# Nanobody changes against an RNA methyltransferase

The target is an RNA methyltransferase from Pseudomonadota.

Target sequence: MATYRDIQTYVKERYGIVAQSGWIAHVKELNGLPIKSLRKTTRLKQCPQQWRGAIEEAMRHFGWLG

Starting nanobody, numbered sequentially rather than by an antibody scheme: QLQLQESGPGLVKPSETLSLTCTVSGGSITEPGYAWGWIRQPPGKGLEWIGDIFYFGGTLYNPSLENRVTISVDTSKNQFSLKLSSVTAADTAVYYCARATYTAGGRRSEDVRGQGTLVTVSS

Computed backbone of the complex, before any changes:
């Protein structure tokens, strides 16, 4: 099962940036994936628009998205 | 092998919008990990980065131009485009499209550049 760390590694290797864990949670929410909605800390960090697609690509690579 | 070709009008009137298209051949714009960008060189001056777009639509713009620039991608046509609004004589330049990569720390490096097209802003 792929982790947030796997997403971060994938994005860094291909786009040179370190995706914050809050960005990954935000992109999960945007795509209707399960999130821990009761955890308020994920609401403090939204993924910048220019990097959402890189995270989605990583999610597709690991089978989180179709 | 990958080739980039700029196309569009070579003459634009002041206050109007400069519009260029870059056609990518010998490779796919959807290949992950690449930025697709525009740079320009005014006569007698150095190169100026305008901006980049990724295949998924995310953009990065030169802050000095960002209020006038729109870069778009059409992955089905293997093309990307530049629109620069409200042009003046200062926007006269040779415009190039390019493929680039970003490394850790956000450093941009070009590896393929088109041959360039002169756009003149004149009445």
């Amino acid at each position: 099962m792929a982790t947030y760390r796997d997403i971060q590694t994938y994005v860094k290797e291909r786009y040179g940036i370190v995706a914050q864990s809050g960005w990954i949670a935000h992109v999960k929410e945007l795509n209707g994936l399960p999130i821990k909605s009761l955890r308020k800390t994920t609401r403090l960090k939204q993924c910048p628009q220019q990097w959402r697609g890189a995270i989605e690509e990583a999610m597709r690579h690991f089978g989180w998205l179709g | 092998q990958l080739q980039l070709q700029e196309s569009g009008p070579g003459l634009v009137k002041p206050s109007e919008t400069l519009s260029l298209t870059c056609t990518v051949s010998g490779g796919s714009i959807t290949e992950p990990g690449y930025a697709w960008g525009w740079i320009r060189q005014p006569p007698g001056k150095g190169l100026e980065w305008i901006g980049d777009i990724f295949y998924f639509g995310g953009t990065l713009y030169n802050p000095s131009l960002e209020n006038r620039v729109t870069i778009s991608v059409d992955t089905s046509k293997n093309q990307f485009s530049l629109k620069l609004s409200s042009v003046t004589a200062a926007d006269t330049a040779v415009y190039y499209c390019a493929r680039a990569t970003y490394t850790a720390g956000g450093r941009r490096s070009e590896d393929v550049r088109g041959q360039g097209t002169l756009v003149t802003v004149s009445s």

Every structure and effect described here rests on computational prediction, not on measurement.

## Thr103→Leu

What happens when leucine replaces Thr103 in the binder's CDR3 loop?

The change is predicted to be neutral, so the starting design remains the baseline, the best design so far. Threonine only grazes the target's Gly16, and so does leucine. A larger, more hydrophobic side chain probably finds too little surface here to bury itself against.

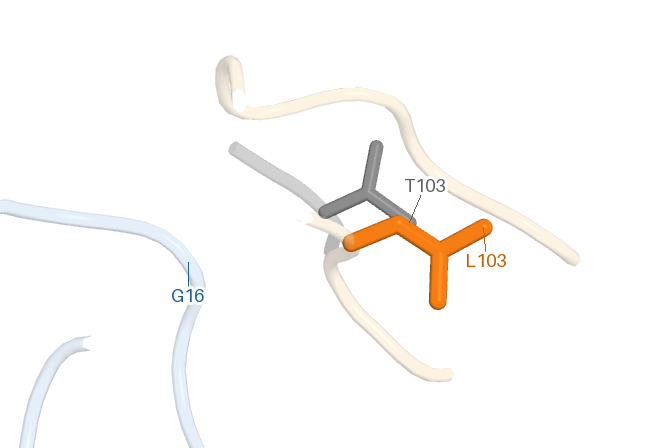
Thr103→Leu near target Gly16, with the old side chain in gray, the new one in orange and the target in blue. Here and below, any dashes link polar atoms that lie close in one sampled model; the description keeps to bonds found in a majority of the models.

## Pro32→Ser

How does the binder fare with serine in place of Pro32 in CDR1?

Predicted affinity is higher, and this mutant becomes the baseline. Proline rests against the target's Glu57, whereas serine hydrogen-bonds to both Glu57 and Arg14, each in a target helix. Proline has neither a polar side chain nor a backbone NH to offer these charged residues. The gain may come from the new bonds, from freeing the backbone of proline's ring, or from both.

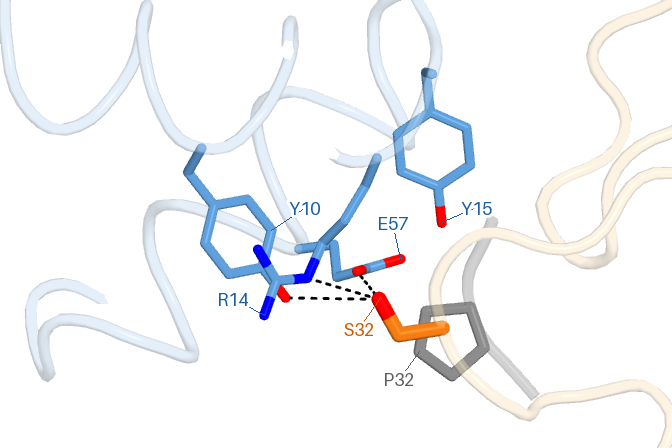
Pro32→Ser among target Tyr10, Arg14, Tyr15 and Glu57.

## Gly33→Val

What does valine do at the next CDR1 position, Gly33?

It is predicted to be strongly deleterious, and glycine stays. The backbone of Gly33 hydrogen-bonds to the target's Tyr15, but the valine mutant cannot be placed reliably on the target. A branched side chain may crowd this close approach, or disfavor a backbone shape that glycine adopts easily.

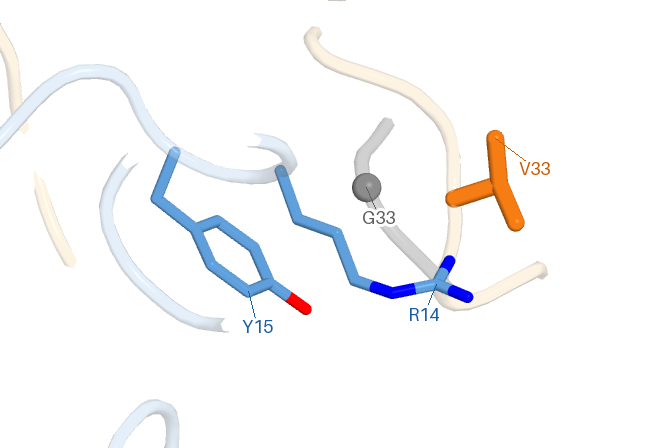
Gly33→Val beside target Arg14 and Tyr15.

## Tyr55→Thr

What follows from exchanging Tyr55, in the binder's CDR2, for threonine?

Predicted affinity is lower, so the change is dropped. In the baseline, Tyr55 hydrogen-bonds to the target's Glu57 and Arg60 and also lies against Glu57. Threonine makes no consistent contact with the target, and the binder sits differently. It keeps a hydroxyl, but probably on too short a side chain to reach the same partners.

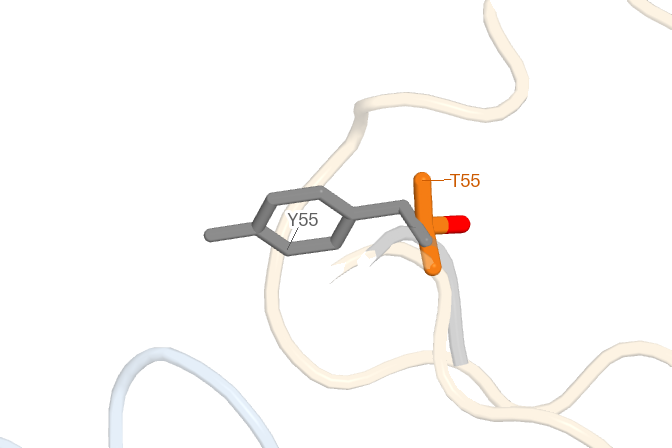
Tyr55→Thr, with the old binder laid onto the new pose and no target residue near enough to draw.

## Tyr55→Leu

How does leucine compare with the binder's Tyr55?

This mutant has much lower predicted affinity, and the baseline stands. Where tyrosine bonds to the target's Glu57 and Arg60, leucine yields no dependable model of the complex. It offers hydrophobic bulk but no side-chain hydrogen bonds, which seems a poor match for this charged stretch of helix.

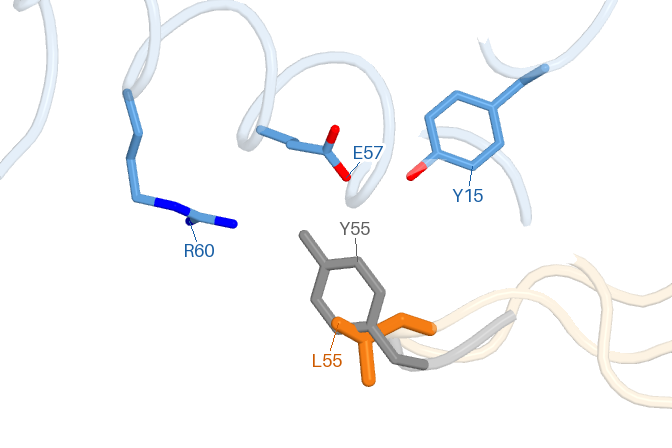
Tyr55→Leu laid onto the baseline pose, with target Tyr15, Glu57 and Arg60.

## Gly106→Ala

What is the effect of adding a methyl group to CDR3 by turning Gly106 into alanine?

Predicted affinity is about the same, and the baseline keeps glycine. Either residue only brushes the target's Gly16. The position appears to lie at the rim of the interface, where a methyl group fits but adds little.

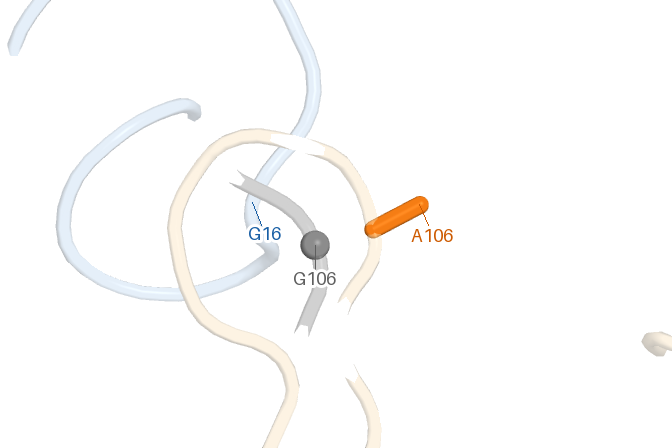
Gly106→Ala near target Gly16.

## Tyr55→Glu

What if the binder's Tyr55 becomes glutamate?

The change is predicted to be strongly deleterious and is not kept. Tyrosine's bonds to the target's Glu57 and Arg60 give way to a complex too uncertain to interpret. Glutamate could in principle pair with that arginine, but it also brings negative charge toward Glu57 and removes the aromatic ring. Either cost may outweigh the attraction.

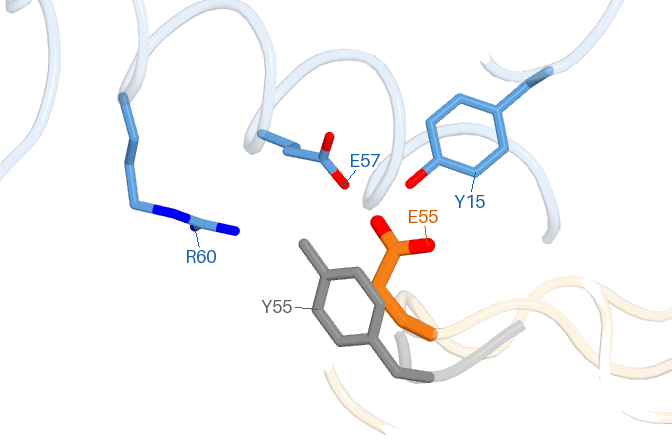
Tyr55→Glu laid onto the baseline pose, near target Tyr15, Glu57 and Arg60.

## Phe56→Tyr

How does the design respond when Phe56 in CDR2 gains a hydroxyl and becomes tyrosine?

Predicted affinity is far lower, so phenylalanine stays. Its ring nestles against the target's Tyr15, Gly53 and Ala54, while the mutant finds no convincing placement. Small helical residues such as glycine and alanine let a ring come very close, and this spot may have neither the room nor a polar partner for an added hydroxyl.

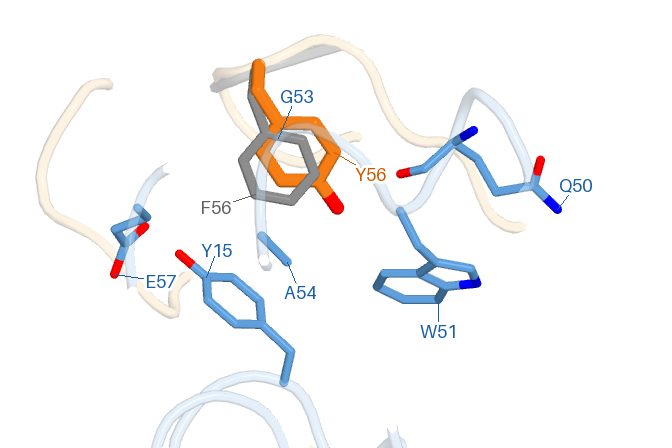
Phe56→Tyr laid onto the baseline pose, among target residues including Tyr15, Trp51, Gly53 and Ala54.

## Tyr55→Asp

What comes of putting aspartate in place of the binder's Tyr55?

A strongly deleterious effect is predicted, leaving the baseline as it is. Tyrosine reaches the target's Glu57 and Arg60, but with aspartate no reliable contacts can be assigned. As with glutamate, the likely costs are the missing ring and an acidic group near Glu57, here on an even shorter side chain.

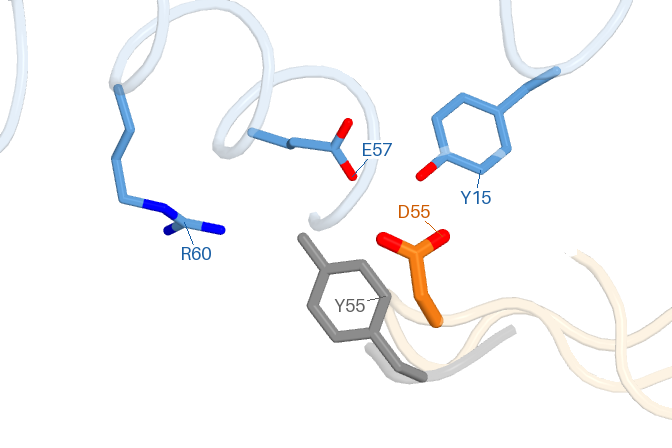
Tyr55→Asp laid onto the baseline pose, alongside target Tyr15, Glu57 and Arg60.

## Phe54→Tyr

What happens when tyrosine replaces Phe54 in CDR2?

The change is predicted to be beneficial and joins Ser32 in the new baseline. Both rings lie against the target's Tyr15 and Trp51, and no hydrogen bond to the target appears for the new hydroxyl. Elsewhere, Ala104 in the binder's CDR3 comes to rest against the target's Lys12.

A small adjustment of the interface may be responsible, though the contacts of position 54 alone do not explain the gain. The same substitution has opposite predicted effects at binder positions 54 and 56, so even a conservative change depends on its surroundings.

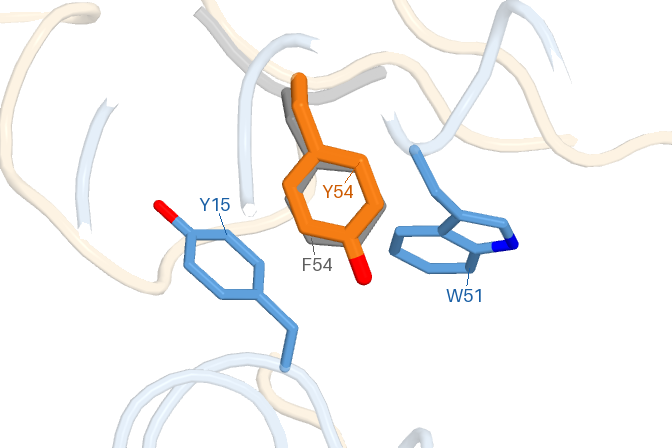
Phe54→Tyr beside target Tyr15 and Trp51.

## Ser32→Gly

What is the result of trimming the binder's Ser32 to glycine?

The predicted effect is neutral, and serine is retained. Serine hydrogen-bonds to the target's Arg14 and Glu57, while glycine bonds only to Arg14, through its backbone. The binder's Thr59 also gains a backbone hydrogen bond to the target's Gln50. That may offset the lost bond, or the serine hydroxyl may simply contribute little.

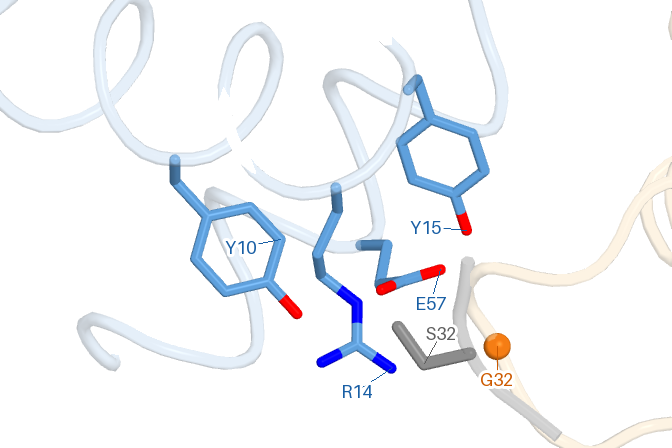
Ser32→Gly with target Tyr10, Arg14, Tyr15 and Glu57.

## Ser32→His

How does the larger histidine do in place of the binder's Ser32?

Predicted affinity is essentially unchanged, and so the baseline stays. Histidine hydrogen-bonds to the target's Glu57 and lies against it, but lacks serine's bond to Arg14. The binder's Tyr55 also loses its bond to the target's Arg60. There is evidently room for a bigger polar residue, with the added packing perhaps balancing the losses.

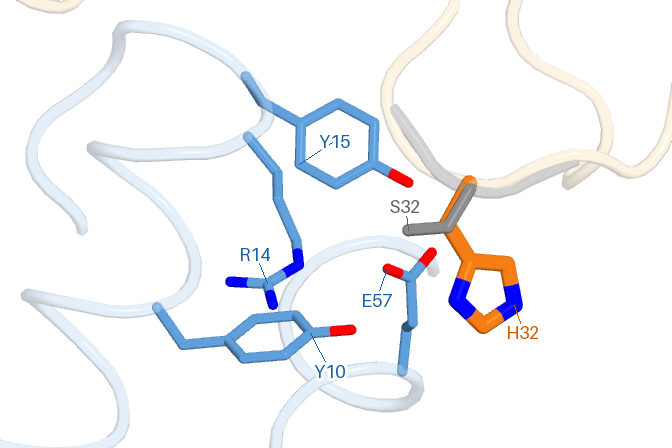
Ser32→His among target Tyr10, Arg14, Tyr15 and Glu57.

## Ser32→Pro

With Tyr54 now in the binder, what does returning Ser32 to proline do?

The reversal is predicted to be deleterious and is discarded. Proline again leans on the target's Glu57, without serine's hydrogen bonds to Arg14 and Glu57. Serine is thus favored over proline with either ring at binder position 54. Serine, glycine and histidine all hydrogen-bond to the target here, which may be what sets them apart from proline.

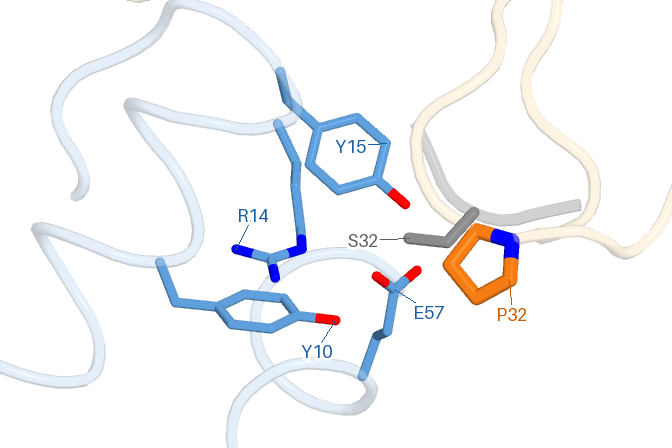
Ser32→Pro near target Tyr10, Arg14, Tyr15 and Glu57.

## Phe56→Ser

What if serine takes the place of Phe56 in CDR2?

The mutant's predicted affinity is much lower, and Phe56 is kept. Without the ring that covers the target's Tyr15, Gly53 and Ala54, the binder has no well-defined position. Serine is probably too small and polar to cover that surface. Together with the tyrosine mutant, this suggests a need for a nonpolar side chain of closely matched size.

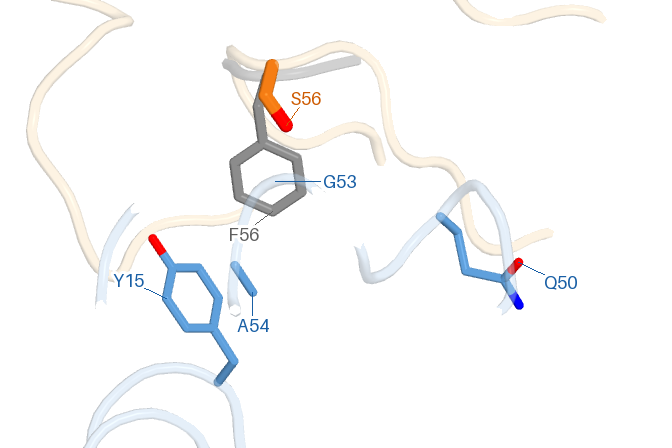
Phe56→Ser laid onto the baseline pose, with target Tyr15, Gln50, Gly53 and Ala54.

## Ser32→Asp

How does aspartate compare with serine at binder position 32?

It is predicted to be strongly deleterious, so Ser32 remains. Serine bonds to the target's Arg14 and Glu57, whereas the aspartate mutant gives no trustworthy arrangement of the two proteins. Size alone is an unlikely cause, since histidine is tolerated. More plausibly, repulsion from Glu57 outweighs any attraction to Arg14.

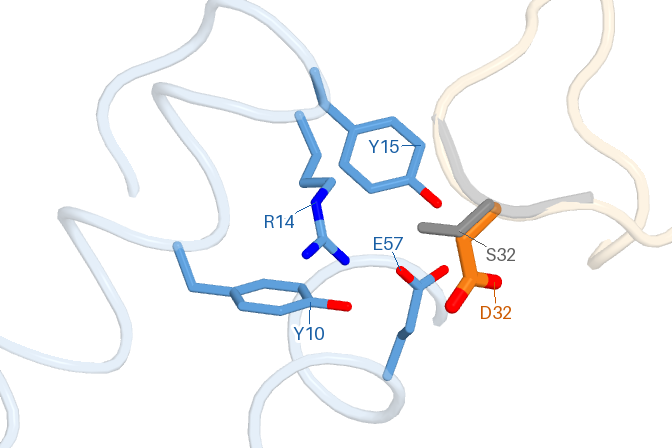
Ser32→Asp laid onto the baseline pose, among target Tyr10, Arg14, Tyr15 and Glu57.

## Tyr55→Gly

What happens when the binder's Tyr55 is changed to glycine?

Predicted affinity falls sharply, and the baseline keeps tyrosine. The hydrogen bonds to the target's Glu57 and Arg60 disappear, glycine holds no lasting contact, and the binder adopts another pose. Every replacement tried here is predicted to be deleterious, whether polar, hydrophobic, acidic or minimal. This points to tyrosine's combination of a long, rigid ring and a hydrogen-bonding tip.

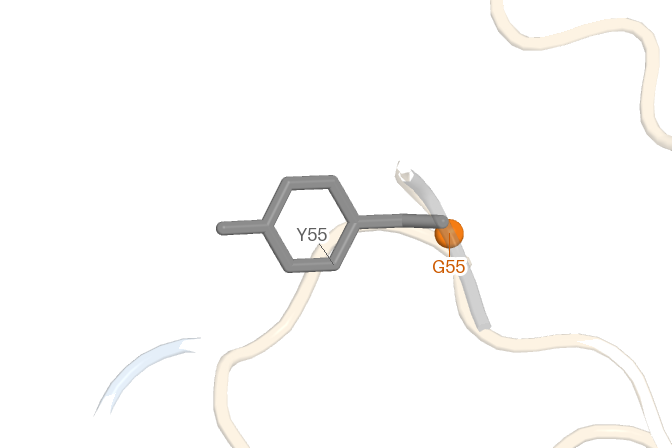
Tyr55→Gly, with the old binder laid onto the new pose and no target residue close enough to show.

## Leu60→Arg

What does arginine do in place of Leu60 in the binder's CDR2?

Predicted affinity is higher, and the change enters the baseline alongside Ser32 and Tyr54. In the preceding baseline, leucine lies against Trp51 in a target loop. Arginine keeps that contact and adds a hydrogen bond to the backbone of the target's Tyr15. The binder's Thr59 also gains a backbone hydrogen bond to the target's Gln50.

Arginine seems to suit the site because its long side chain can lie along an aromatic ring while its tip donates a hydrogen bond to a backbone carbonyl. A charged residue can therefore be useful without forming a salt bridge.

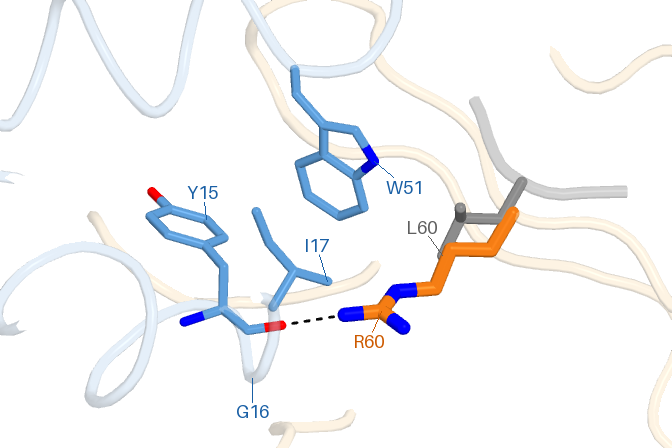
Binder Leu60→Arg with target Tyr15, Gly16, Ile17 and Trp51.

## Tyr54→Glu

How does the binder fare with glutamate instead of Tyr54?

A large drop in affinity is predicted, so Tyr54 stays. Its ring sits against the target's Tyr15 and Trp51, while the glutamate mutant cannot be positioned with any certainty. Phenylalanine and tyrosine both make these aromatic contacts. Glutamate probably lacks the flat surface they require, and its charge would be costly to bury.

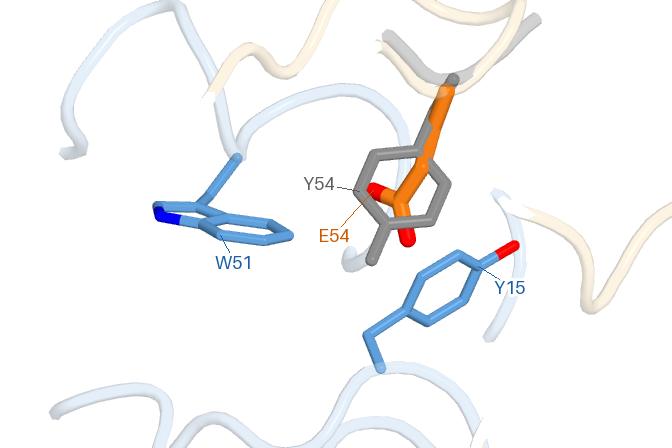
Tyr54→Glu laid onto the baseline pose, beside target Tyr15 and Trp51.

## Tyr102→Asn

What is the effect of swapping Tyr102 in CDR3 for asparagine?

The change is predicted to be deleterious and is not carried forward. Tyrosine only skims the target's Glu13, Arg14, Tyr15 and Gly16, whereas asparagine hydrogen-bonds to the backbone of Tyr15. However, the binder's Arg60 loses both its own bond to that backbone and its contact with the target's Trp51. The backbone bond from binder Thr59 to target Gln50 goes too.

Asparagine may compete with the binder's arginine for the same stretch of backbone. A new hydrogen bond has to be weighed against what is lost around it.

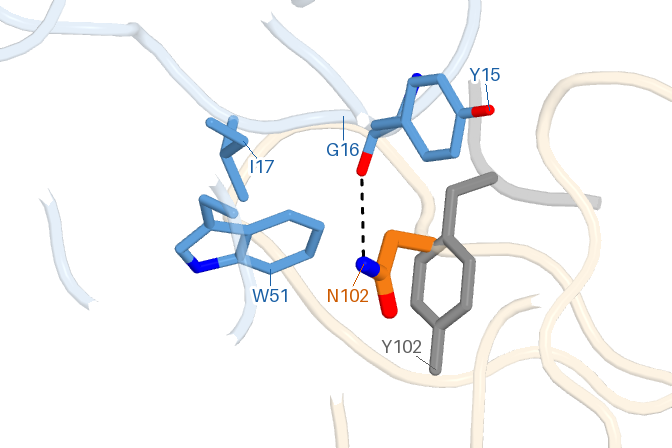
Tyr102→Asn near target Tyr15, Gly16, Ile17 and Trp51.

## The final design and what this target wants

The best design overall is Pro32→Ser + Phe54→Tyr + Leu60→Arg. Its predicted affinity is much higher than that of the starting nanobody, and its interface is modelled with confidence.

Final sequence: QLQLQESGPGLVKPSETLSLTCTVSGGSITESGYAWGWIRQPPGKGLEWIGDIYYFGGTRYNPSLENRVTISVDTSKNQFSLKLSSVTAADTAVYYCARATYTAGGRRSEDVRGQGTLVTVSS

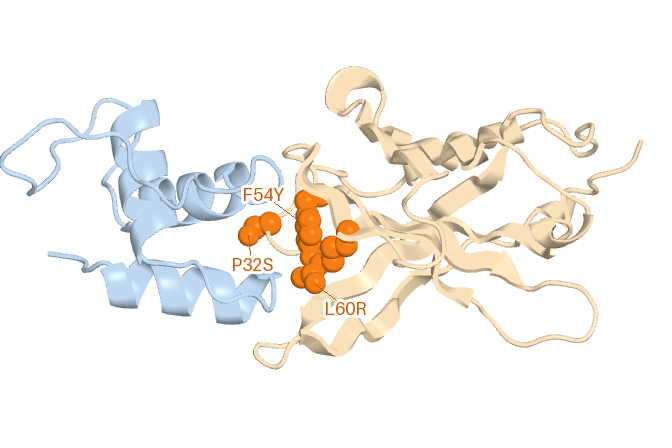
The final complex, with the target in pale blue, the binder in pale orange and the side chains that differ from the start as orange spheres.

The predictions favor an interface carried mainly by CDR2 and built around the target's Tyr15. Binder position 54 calls for an aromatic ring against target Tyr15 and Trp51, with tyrosine preferred to phenylalanine. Position 55 favors tyrosine, which reaches the target's Glu57 and Arg60. Position 56 favors phenylalanine, fitted against target Tyr15, Gly53 and Ala54. At binder position 60, arginine is preferred to leucine and links the target's Trp51 with the backbone of Tyr15.

In CDR1, the predictions favor keeping Gly33 and placing an uncharged residue able to hydrogen-bond at position 32, where serine, glycine and histidine do about equally well. Binder Thr59 and Ala104 add contacts with target Gln50 and Lys12 respectively, though neither is tested by a change of its own. Extra hydrophobic bulk at CDR3 positions 103 and 106 brings no predicted gain.

The predictions argue against acidic residues at binder positions 32, 54 and 55, proline at 32, valine at 33 and tyrosine at 56. They also disfavor removing any of the rings at positions 54 to 56, or putting asparagine at 102, where a new hydrogen bond comes with the loss of neighboring contacts.